Substitutions in a minibinder against a DUF4312 family protein

The starting design is a 70-residue minibinder modelled against a DUF4312 family protein from Erysipelotrichaceae, possibly a single domain of it. Its first two strands run along the target's edge, pairing backbone to backbone, while its helix rests against a neighboring hydrophobic surface.

Target: MYKPISNFMGNNMESTQVLKTKKMEVKVSISGNDFNDTVGKLFQCMRKEVFQEIGKPVIQMDTEEVYFDDVQKTEKTEKFLFVFMPRKKDYFTITARINVIVKYIDLE

Starting design: DNIRRKRKVQLGEPLVLRIRRDGVDPRGRPRYLARFYRPDGSYDAVDLPASRILAVIIAKVRAILEAAQQ

Here is the predicted structure of the unmutated complex.
């Protein structure tokens, strides 16, 4: 008994557009002087890494879990050229693992 | 001369946030349940629209970081 190649899927081929789902964990480390901005940039950086890794049109990205592995605040006092207005600067560093579900289009 | 003095505050255990889509509001927009786990395993749960998620994350992480300064 011999099967022609065309019998695998009939006329329904994988050449049609395929929506795929992938779970990813992205580790991001970001620093900044403003806490709100730094947290926002954490998620922006995560999104950029997902786009780069997937490399295909992303339709949807849902964050499921965030592990804030390290959140640091460093207070620095800088005497700017010995002027009479010393400045205190906060410096934040955030390292997180972000678990996301990504839906994307894979046209091969 | 620039003199730098460093003071470091750090979380001892990872802070864990879990987010899931959970229901809709009366206008049909998705609602999210966010759980913020403390190291002892207890958690705060907050029901949010998508537009509030980042702001609440920021507020919760800041509060925990500030508590760690004590």
């Amino acid at each position: 008994m011999y099967k022609p190649i065309s019998n695998f899927m009939g006329n329904n081929m994988e050449s049609t557009q395929v929506l795929k789902t992938k779970k990813m964990e992205v580790k991001v480390s970001i620093s900044g002087n403003d806490f709100n901005d730094t947290v926002g940039k954490l998620f922006q950086c995560m999104r950029k890494e997902v786009f780069q890794e997937i490399g295909k049109p992303v339709i949807q990205m849902d964050t499921e879990e965030v592990y804030f592995d390290d959140v640091q605040k460093t207070e620095k006092t800088e005497k700017f050229l010995f002027v009479f207005m010393p400045r205190k600067k906060d410096y934040f560093t955030i390292t997180a693992r972000i678990n996301v579900i990504v839906k994307y289009i894979d046209l091969e | 001369d620039n003199i730098r003095r460093k003071r470091k505050v750090q979380l001892g255990e990872p802070l864990v946030l879990r987010i899931r889509r959970d229901g809709v509001d009366p206008r049909g927009r998705p609602r999210y349940l966010a759980r913020f786990y403390r190291p002892d395993g207890s958690y705060d749960a907050v029901d949010l629209p998508a537009s509030r998620i980042l702001a609440v994350i920021i507020a919760k992480v800041r509060a925990i970081l500030e508590a760690a300064q004590q």

Nothing here is measured: the structures are computed, and each change in binding reflects how a predictive model rates the interface. Each mutant carries one binder substitution and is compared with the template, the best design so far.

Problem: What happens when Gln10, in the binder's first strand, changes to Phe?

Solution: The predicted effect is negative. Gln10 hydrogen-bonds to target Asp70 and lies against target Gln72, whereas Phe only rests on Asp70. The ring cannot make that hydrogen bond and probably suits these polar neighbors poorly.

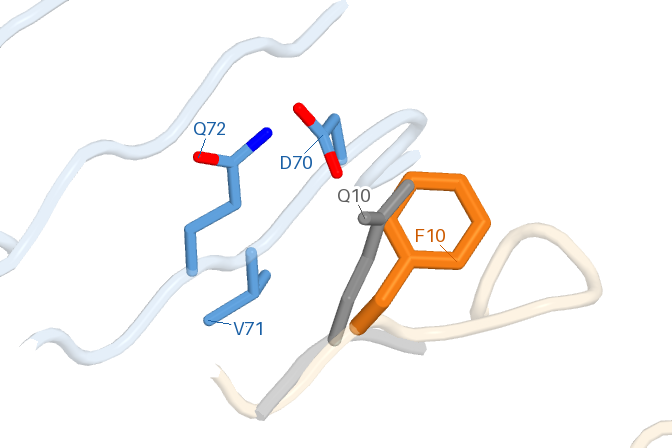
Gln10 to Phe beside target Asp70, Val71 and Gln72, with the old side chain gray, the new one orange and target residues blue. Here and below, any dashes link polar atoms that lie close in one sampled model; the description keeps to bonds found in a majority of the models.

Problem: How does Ile19 to Gln, in the second strand, fare?

Solution: The modelled interface deteriorates sharply. Ile19 makes a backbone hydrogen bond with target Glu64, but the mutant cannot be placed reliably, so its contacts are unknown. Perhaps the branched, hydrophobic Ile steadies the strand in a way that Gln cannot.

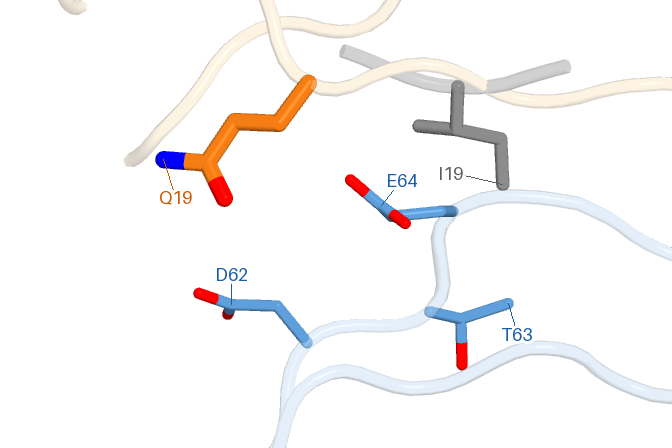
Ile19 to Gln, overlaid on the earlier design's pose, near target Asp62, Thr63 and Glu64.

Problem: What follows from Val9 to Thr, in the first strand?

Solution: The modelled interface improves, and this mutant becomes the template. Both residues make the same backbone hydrogen bond with target Lys73, so the contacts do not explain the gain. Thr keeps the branched shape that favors strands, and its hydroxyl may suit the polar surroundings.

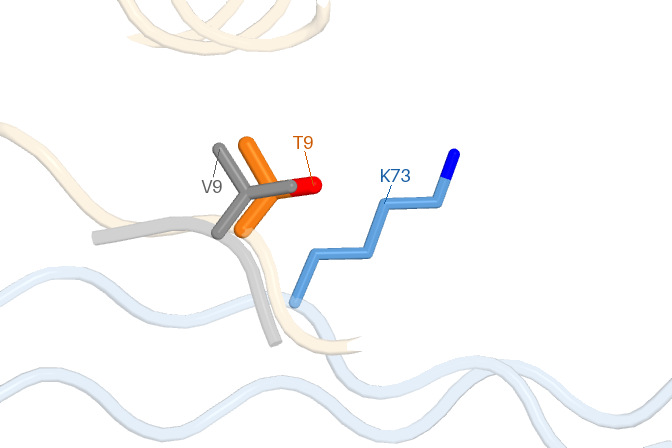
Val9 to Thr beside target Lys73.

Problem: What does Arg7 to Glu do in the same strand?

Solution: It has a negative predicted effect. In the template, Arg7 forms both a backbone hydrogen bond and a salt bridge with target Glu75. The mutant loses these and sets one carboxylate near another, so repulsion is the likely cause.

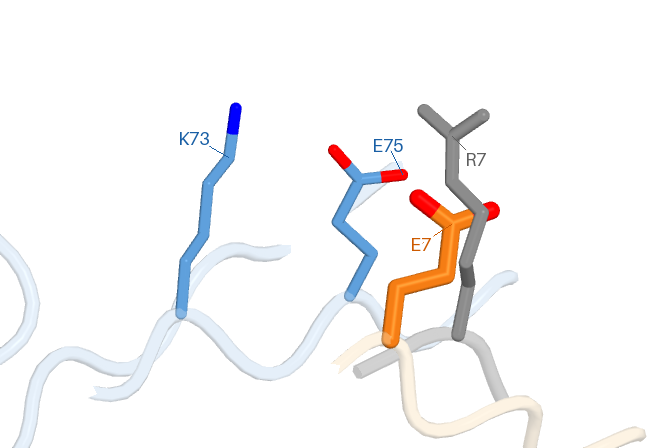
Arg7 to Glu near target Lys73 and Glu75.

Problem: How does the design respond to Leu15 to Ala, in the second strand?

Solution: The modelled interface deteriorates. Ala keeps the backbone hydrogen bond with target Phe68 but no longer reaches across its ring as Leu does. This suggests that hydrophobic cover matters here in addition to strand pairing.

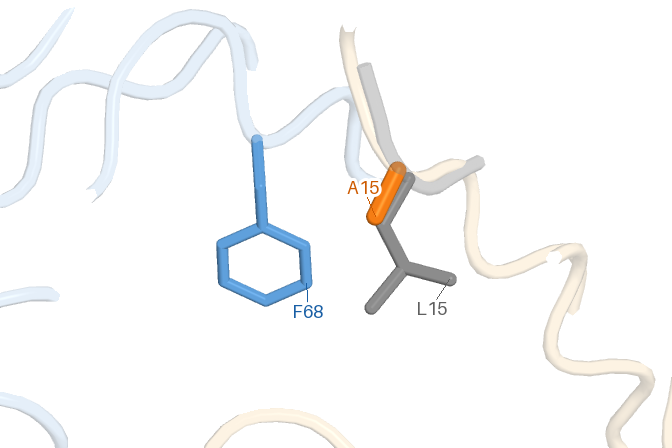
Leu15 to Ala beside target Phe68.

Problem: What comes of Pro14 to Trp, in the loop between these strands?

Solution: The predicted effect is strongly negative. Pro14 only grazes target Phe68 and Asp69 in the template, and Trp only grazes Phe68. Such faint contacts hardly explain the loss; Pro may hold the loop in a shape that lines up both strands.

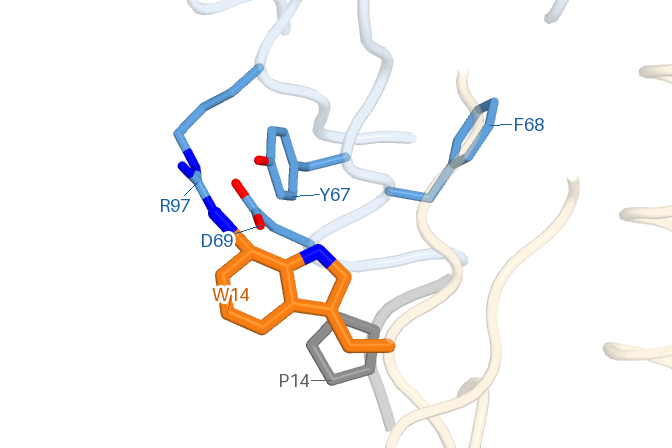
Pro14 to Trp near target Tyr67, Phe68, Asp69 and Arg97.

Problem: What is the result of Val61 to Leu, in the binder's helix?

Solution: The predicted effect is positive, and Leu61 joins Thr9 in the template. Val touches target Phe35, Phe68 and Val71, while Leu keeps only the aromatic partners. Elsewhere, binder Arg5 comes near the like-charged target Lys79. Neither change explains the gain, but Leu favors helices more than Val and may fit the rings more snugly.

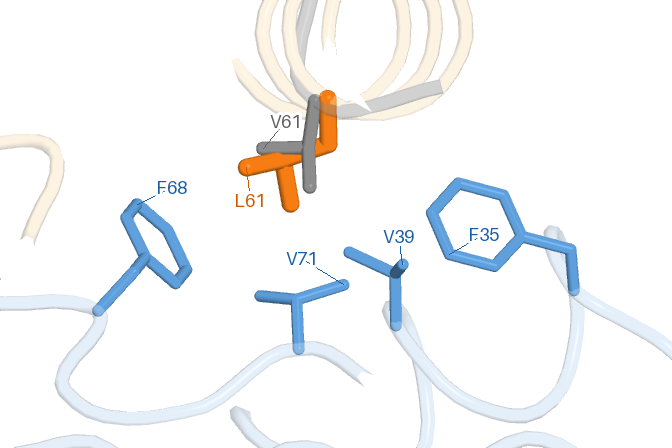
Val61 to Leu among target Phe35, Val39, Phe68 and Val71.

Problem: How does Lys6 to Glu, in the first strand, compare?

Solution: The predicted effect is neutral, so Lys6 stays. Glu keeps the contact with target Thr74 and adds one with target Lys76, while binder Gln10 settles against target Asp70. Charge at position 6 seems to matter little.

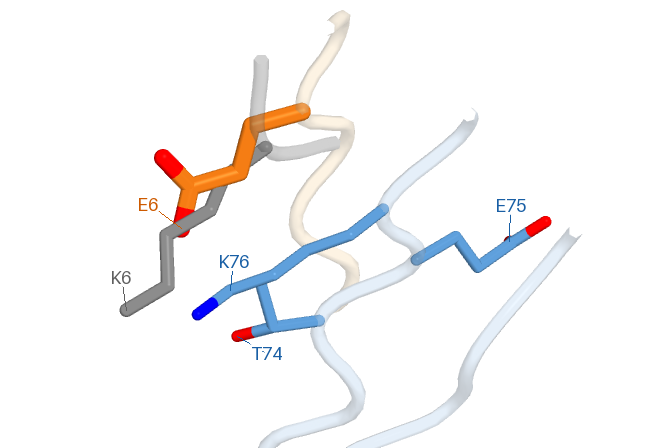
Lys6 to Glu near target Thr74, Glu75 and Lys76.

Problem: What about Lys8 to Thr, further along that strand?

Solution: The modelled interface holds steady. Lys8 only brushes target Gln72, Lys73 and Thr74, whereas Thr lies against Gln72 and hydrogen-bonds to Thr74. The new bond brings no clear gain, perhaps because water serves these polar groups equally well.

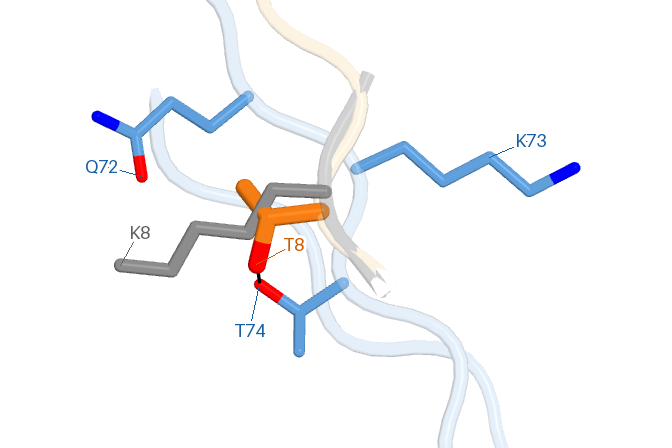
Lys8 to Thr near target Gln72, Lys73 and Thr74.

Problem: What happens with Gln10 to Arg?

Solution: The predicted effect is negligible, and Gln10 is kept. Arg trades the hydrogen bond to target Asp70 for a salt bridge and still lies against target Gln72. Contacts also shift elsewhere, with binder Leu65 leaving target Lys73 and Phe92 for Phe35. Together with the Phe mutant, this suggests that position 10 needs a polar partner for Asp70, charged or not.

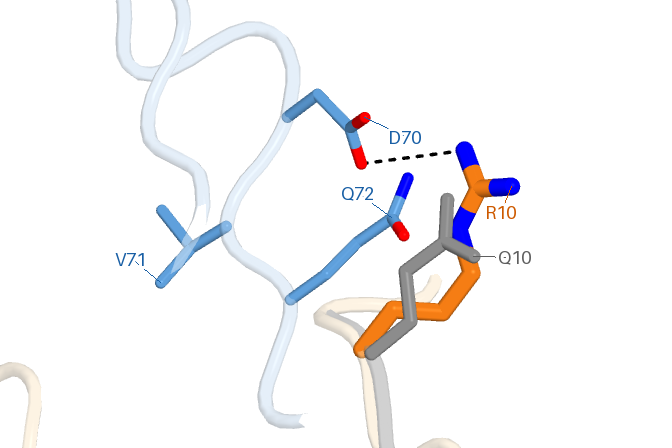
Gln10 to Arg beside target Asp70, Val71 and Gln72.

Problem: How does Arg52 to Gln, in the helix, turn out?

Solution: The modelled interface is essentially unchanged. Neither residue has a lasting contact with the target, which probably explains the tolerance. Binder Arg5 moves away from target Lys79, without evident benefit.

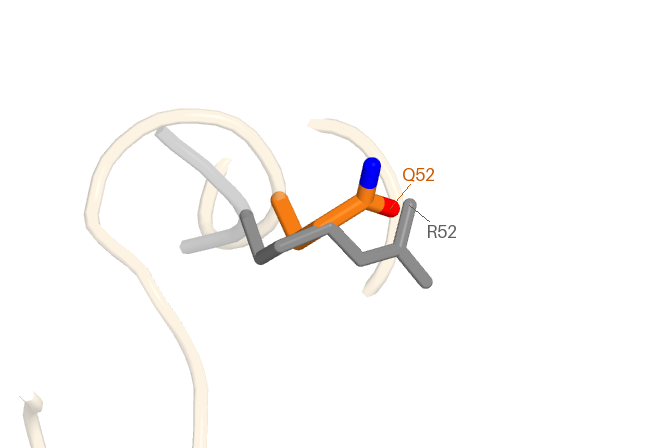
Arg52 to Gln, with no target residue close enough to be drawn.

Problem: What does Asn2 to His do in the binder's N-terminal loop?

Solution: Its predicted effect is neutral. His rests against target Phe80 as Asn does, and its ring apparently adds little. A distant salt bridge appears between binder Arg21 and target Asp62, but the mutant does not overtake the template.

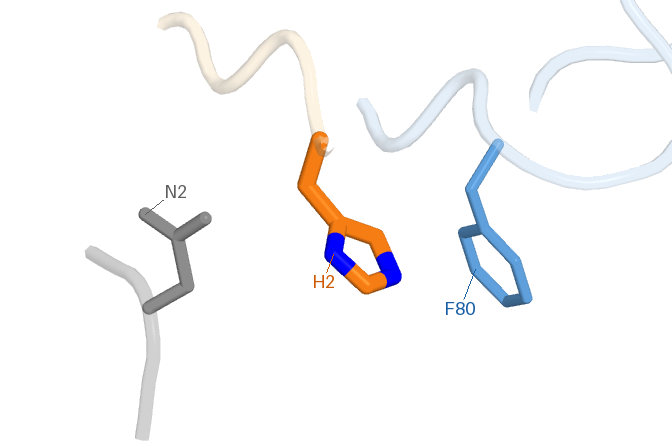
Asn2 to His beside target Phe80, with the old binder overlaid on the new pose.

Problem: What follows from Ile3 to Val, in the same loop?

Solution: The modelled interface stays about level. Ile3 has no persistent target contact, and Val merely skims target Thr77. Shortening a side chain so little involved would be expected to matter little.

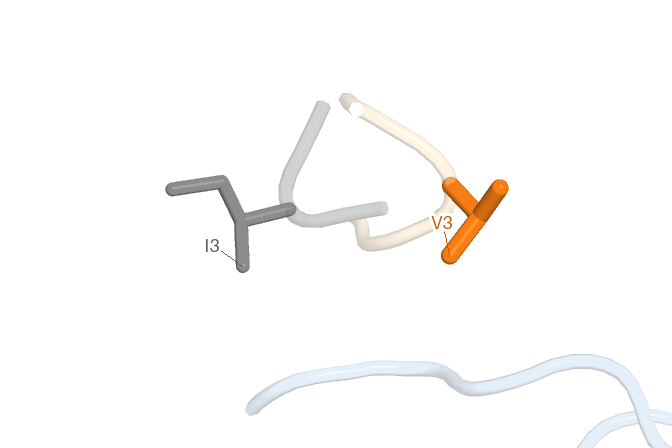
Ile3 to Val, with the old binder overlaid on the new pose and no target residue close enough to be drawn.

Problem: How does Lys8 to Gln fare?

Solution: There is no appreciable predicted effect. Gln, like Lys, makes only glancing contact with target Gln72, Lys73 and Thr74. As with Thr, the positive charge appears dispensable, though the template keeps Lys8.

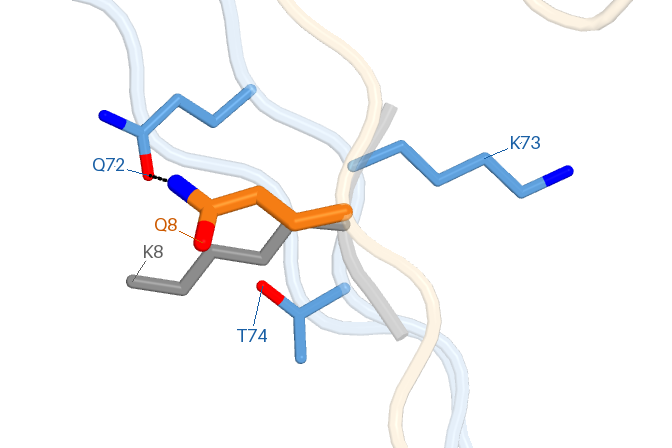
Lys8 to Gln near target Gln72, Lys73 and Thr74.

Problem: What comes of Asn2 to Arg?

Solution: The modelled interface neither improves nor deteriorates. Arg keeps the contact with target Phe80 and adds a salt bridge with target Glu78. A charge pair on a potentially mobile chain end may be worth little, and Asn2 stays.

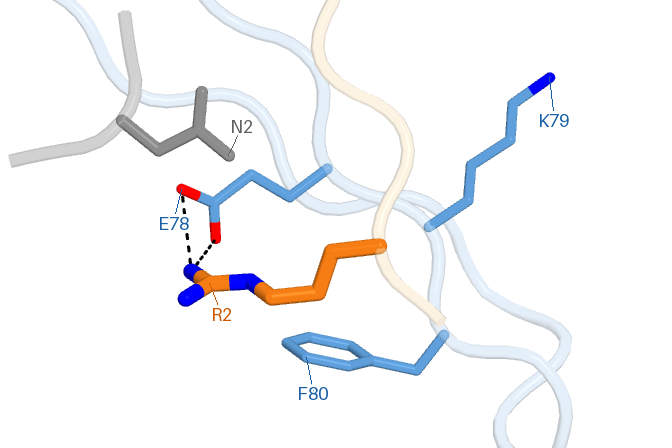
Asn2 to Arg near target Glu78, Lys79 and Phe80, with the old binder overlaid on the new pose.

Problem: What is the effect of Asp1 to Asn, at the binder's N-terminus?

Solution: The predicted effect is negligible. Neither residue holds a contact with the target, so the lost charge probably has no partner to miss. Binder Leu65 again swaps target Lys73 and Phe92 for Phe35, and binder Arg5 leaves target Lys79, with no net consequence.

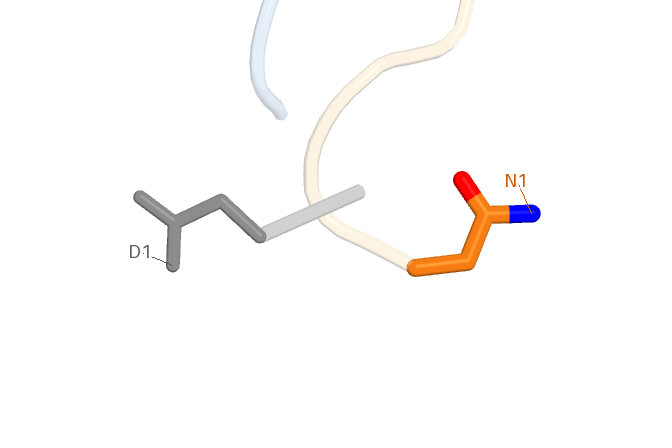
Asp1 to Asn, with the old binder overlaid on the new pose and no target residue close enough to be drawn.

Problem: How does the design respond to Leu65 to Phe, in the helix?

Solution: The modelled interface deteriorates. Leu65 nestles against target Val71, Lys73 and Phe92; Phe keeps Val71 and Lys73 but exchanges Phe92 for the polar Gln72. Other mutants lose the Phe92 contact harmlessly, so a poor fit of the larger, rigid ring is the likelier cause.

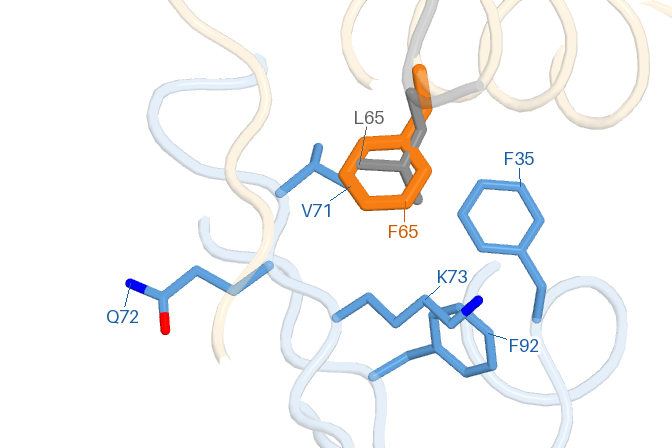
Leu65 to Phe among target Phe35, Val71, Gln72, Lys73 and Phe92.

Problem: What happens when Arg18, in the second strand, changes to Lys?

Solution: The predicted effect is neutral. Lys still lies along target Glu65 but lacks the salt bridge that Arg makes with it, and binder Arg5 drifts from target Lys79. The bridge seems dispensable, at least while a long, positive side chain remains.

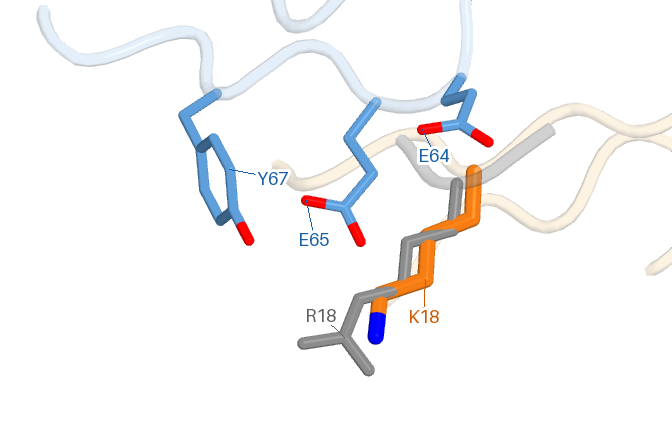
Arg18 to Lys near target Glu64, Glu65 and Tyr67.

Problem: How does Lys6 to Asn compare?

Solution: The modelled interface is much the same. Asn touches target Thr74 just as Lys does. With Glu also tolerated, this position appears to accept polar side chains of varied length and charge.

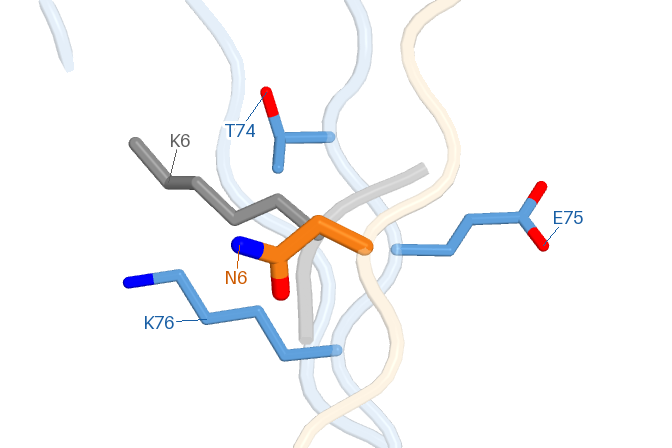
Lys6 to Asn near target Thr74, Glu75 and Lys76.

The best design overall carries Val9 to Thr and Val61 to Leu. Its modelled interface improves on the starting design's and is predicted with confidence.

Final design: DNIRRKRKTQLGEPLVLRIRRDGVDPRGRPRYLARFYRPDGSYDAVDLPASRILAVIIAKLRAILEAAQQ

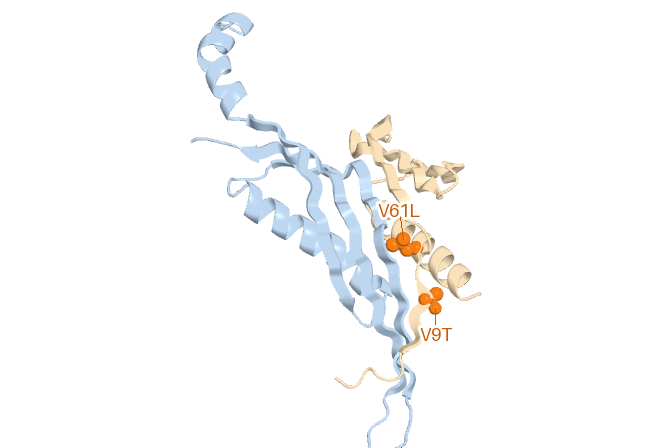
The final complex, with the target pale blue, the binder pale orange and the side chains that differ from the start as orange spheres.

The predictions favor a binder that pairs its backbone with the target's strands, from Glu64 to Thr77, and covers the adjacent hydrophobic surface. In the binder's first strand, they favor Arg7 opposite target Glu75, Thr over Val at position 9, and Gln or Arg at position 10 for target Asp70. They also favor keeping Pro14 in the loop, Leu15 against target Phe68, and Ile19 in the second strand.

In the binder's helix, they favor aliphatic side chains of fitting size: Leu61 against target Phe35 and Phe68, and Leu65 by target Val71 and Phe92. Binder Leu54, Ile57 and Ile58 complete the cover over target Val39 and Phe43, though they are untested. Binder positions 1, 2, 3, 6, 8, 18 and 52 tolerate the substitutions tried, and added polar contacts there bring no clear predicted gain. The predictions argue against a negative charge facing target Glu75, the aromatic rings tried at binder positions 10, 14 and 65, a shortened side chain at 15, and Gln at 19.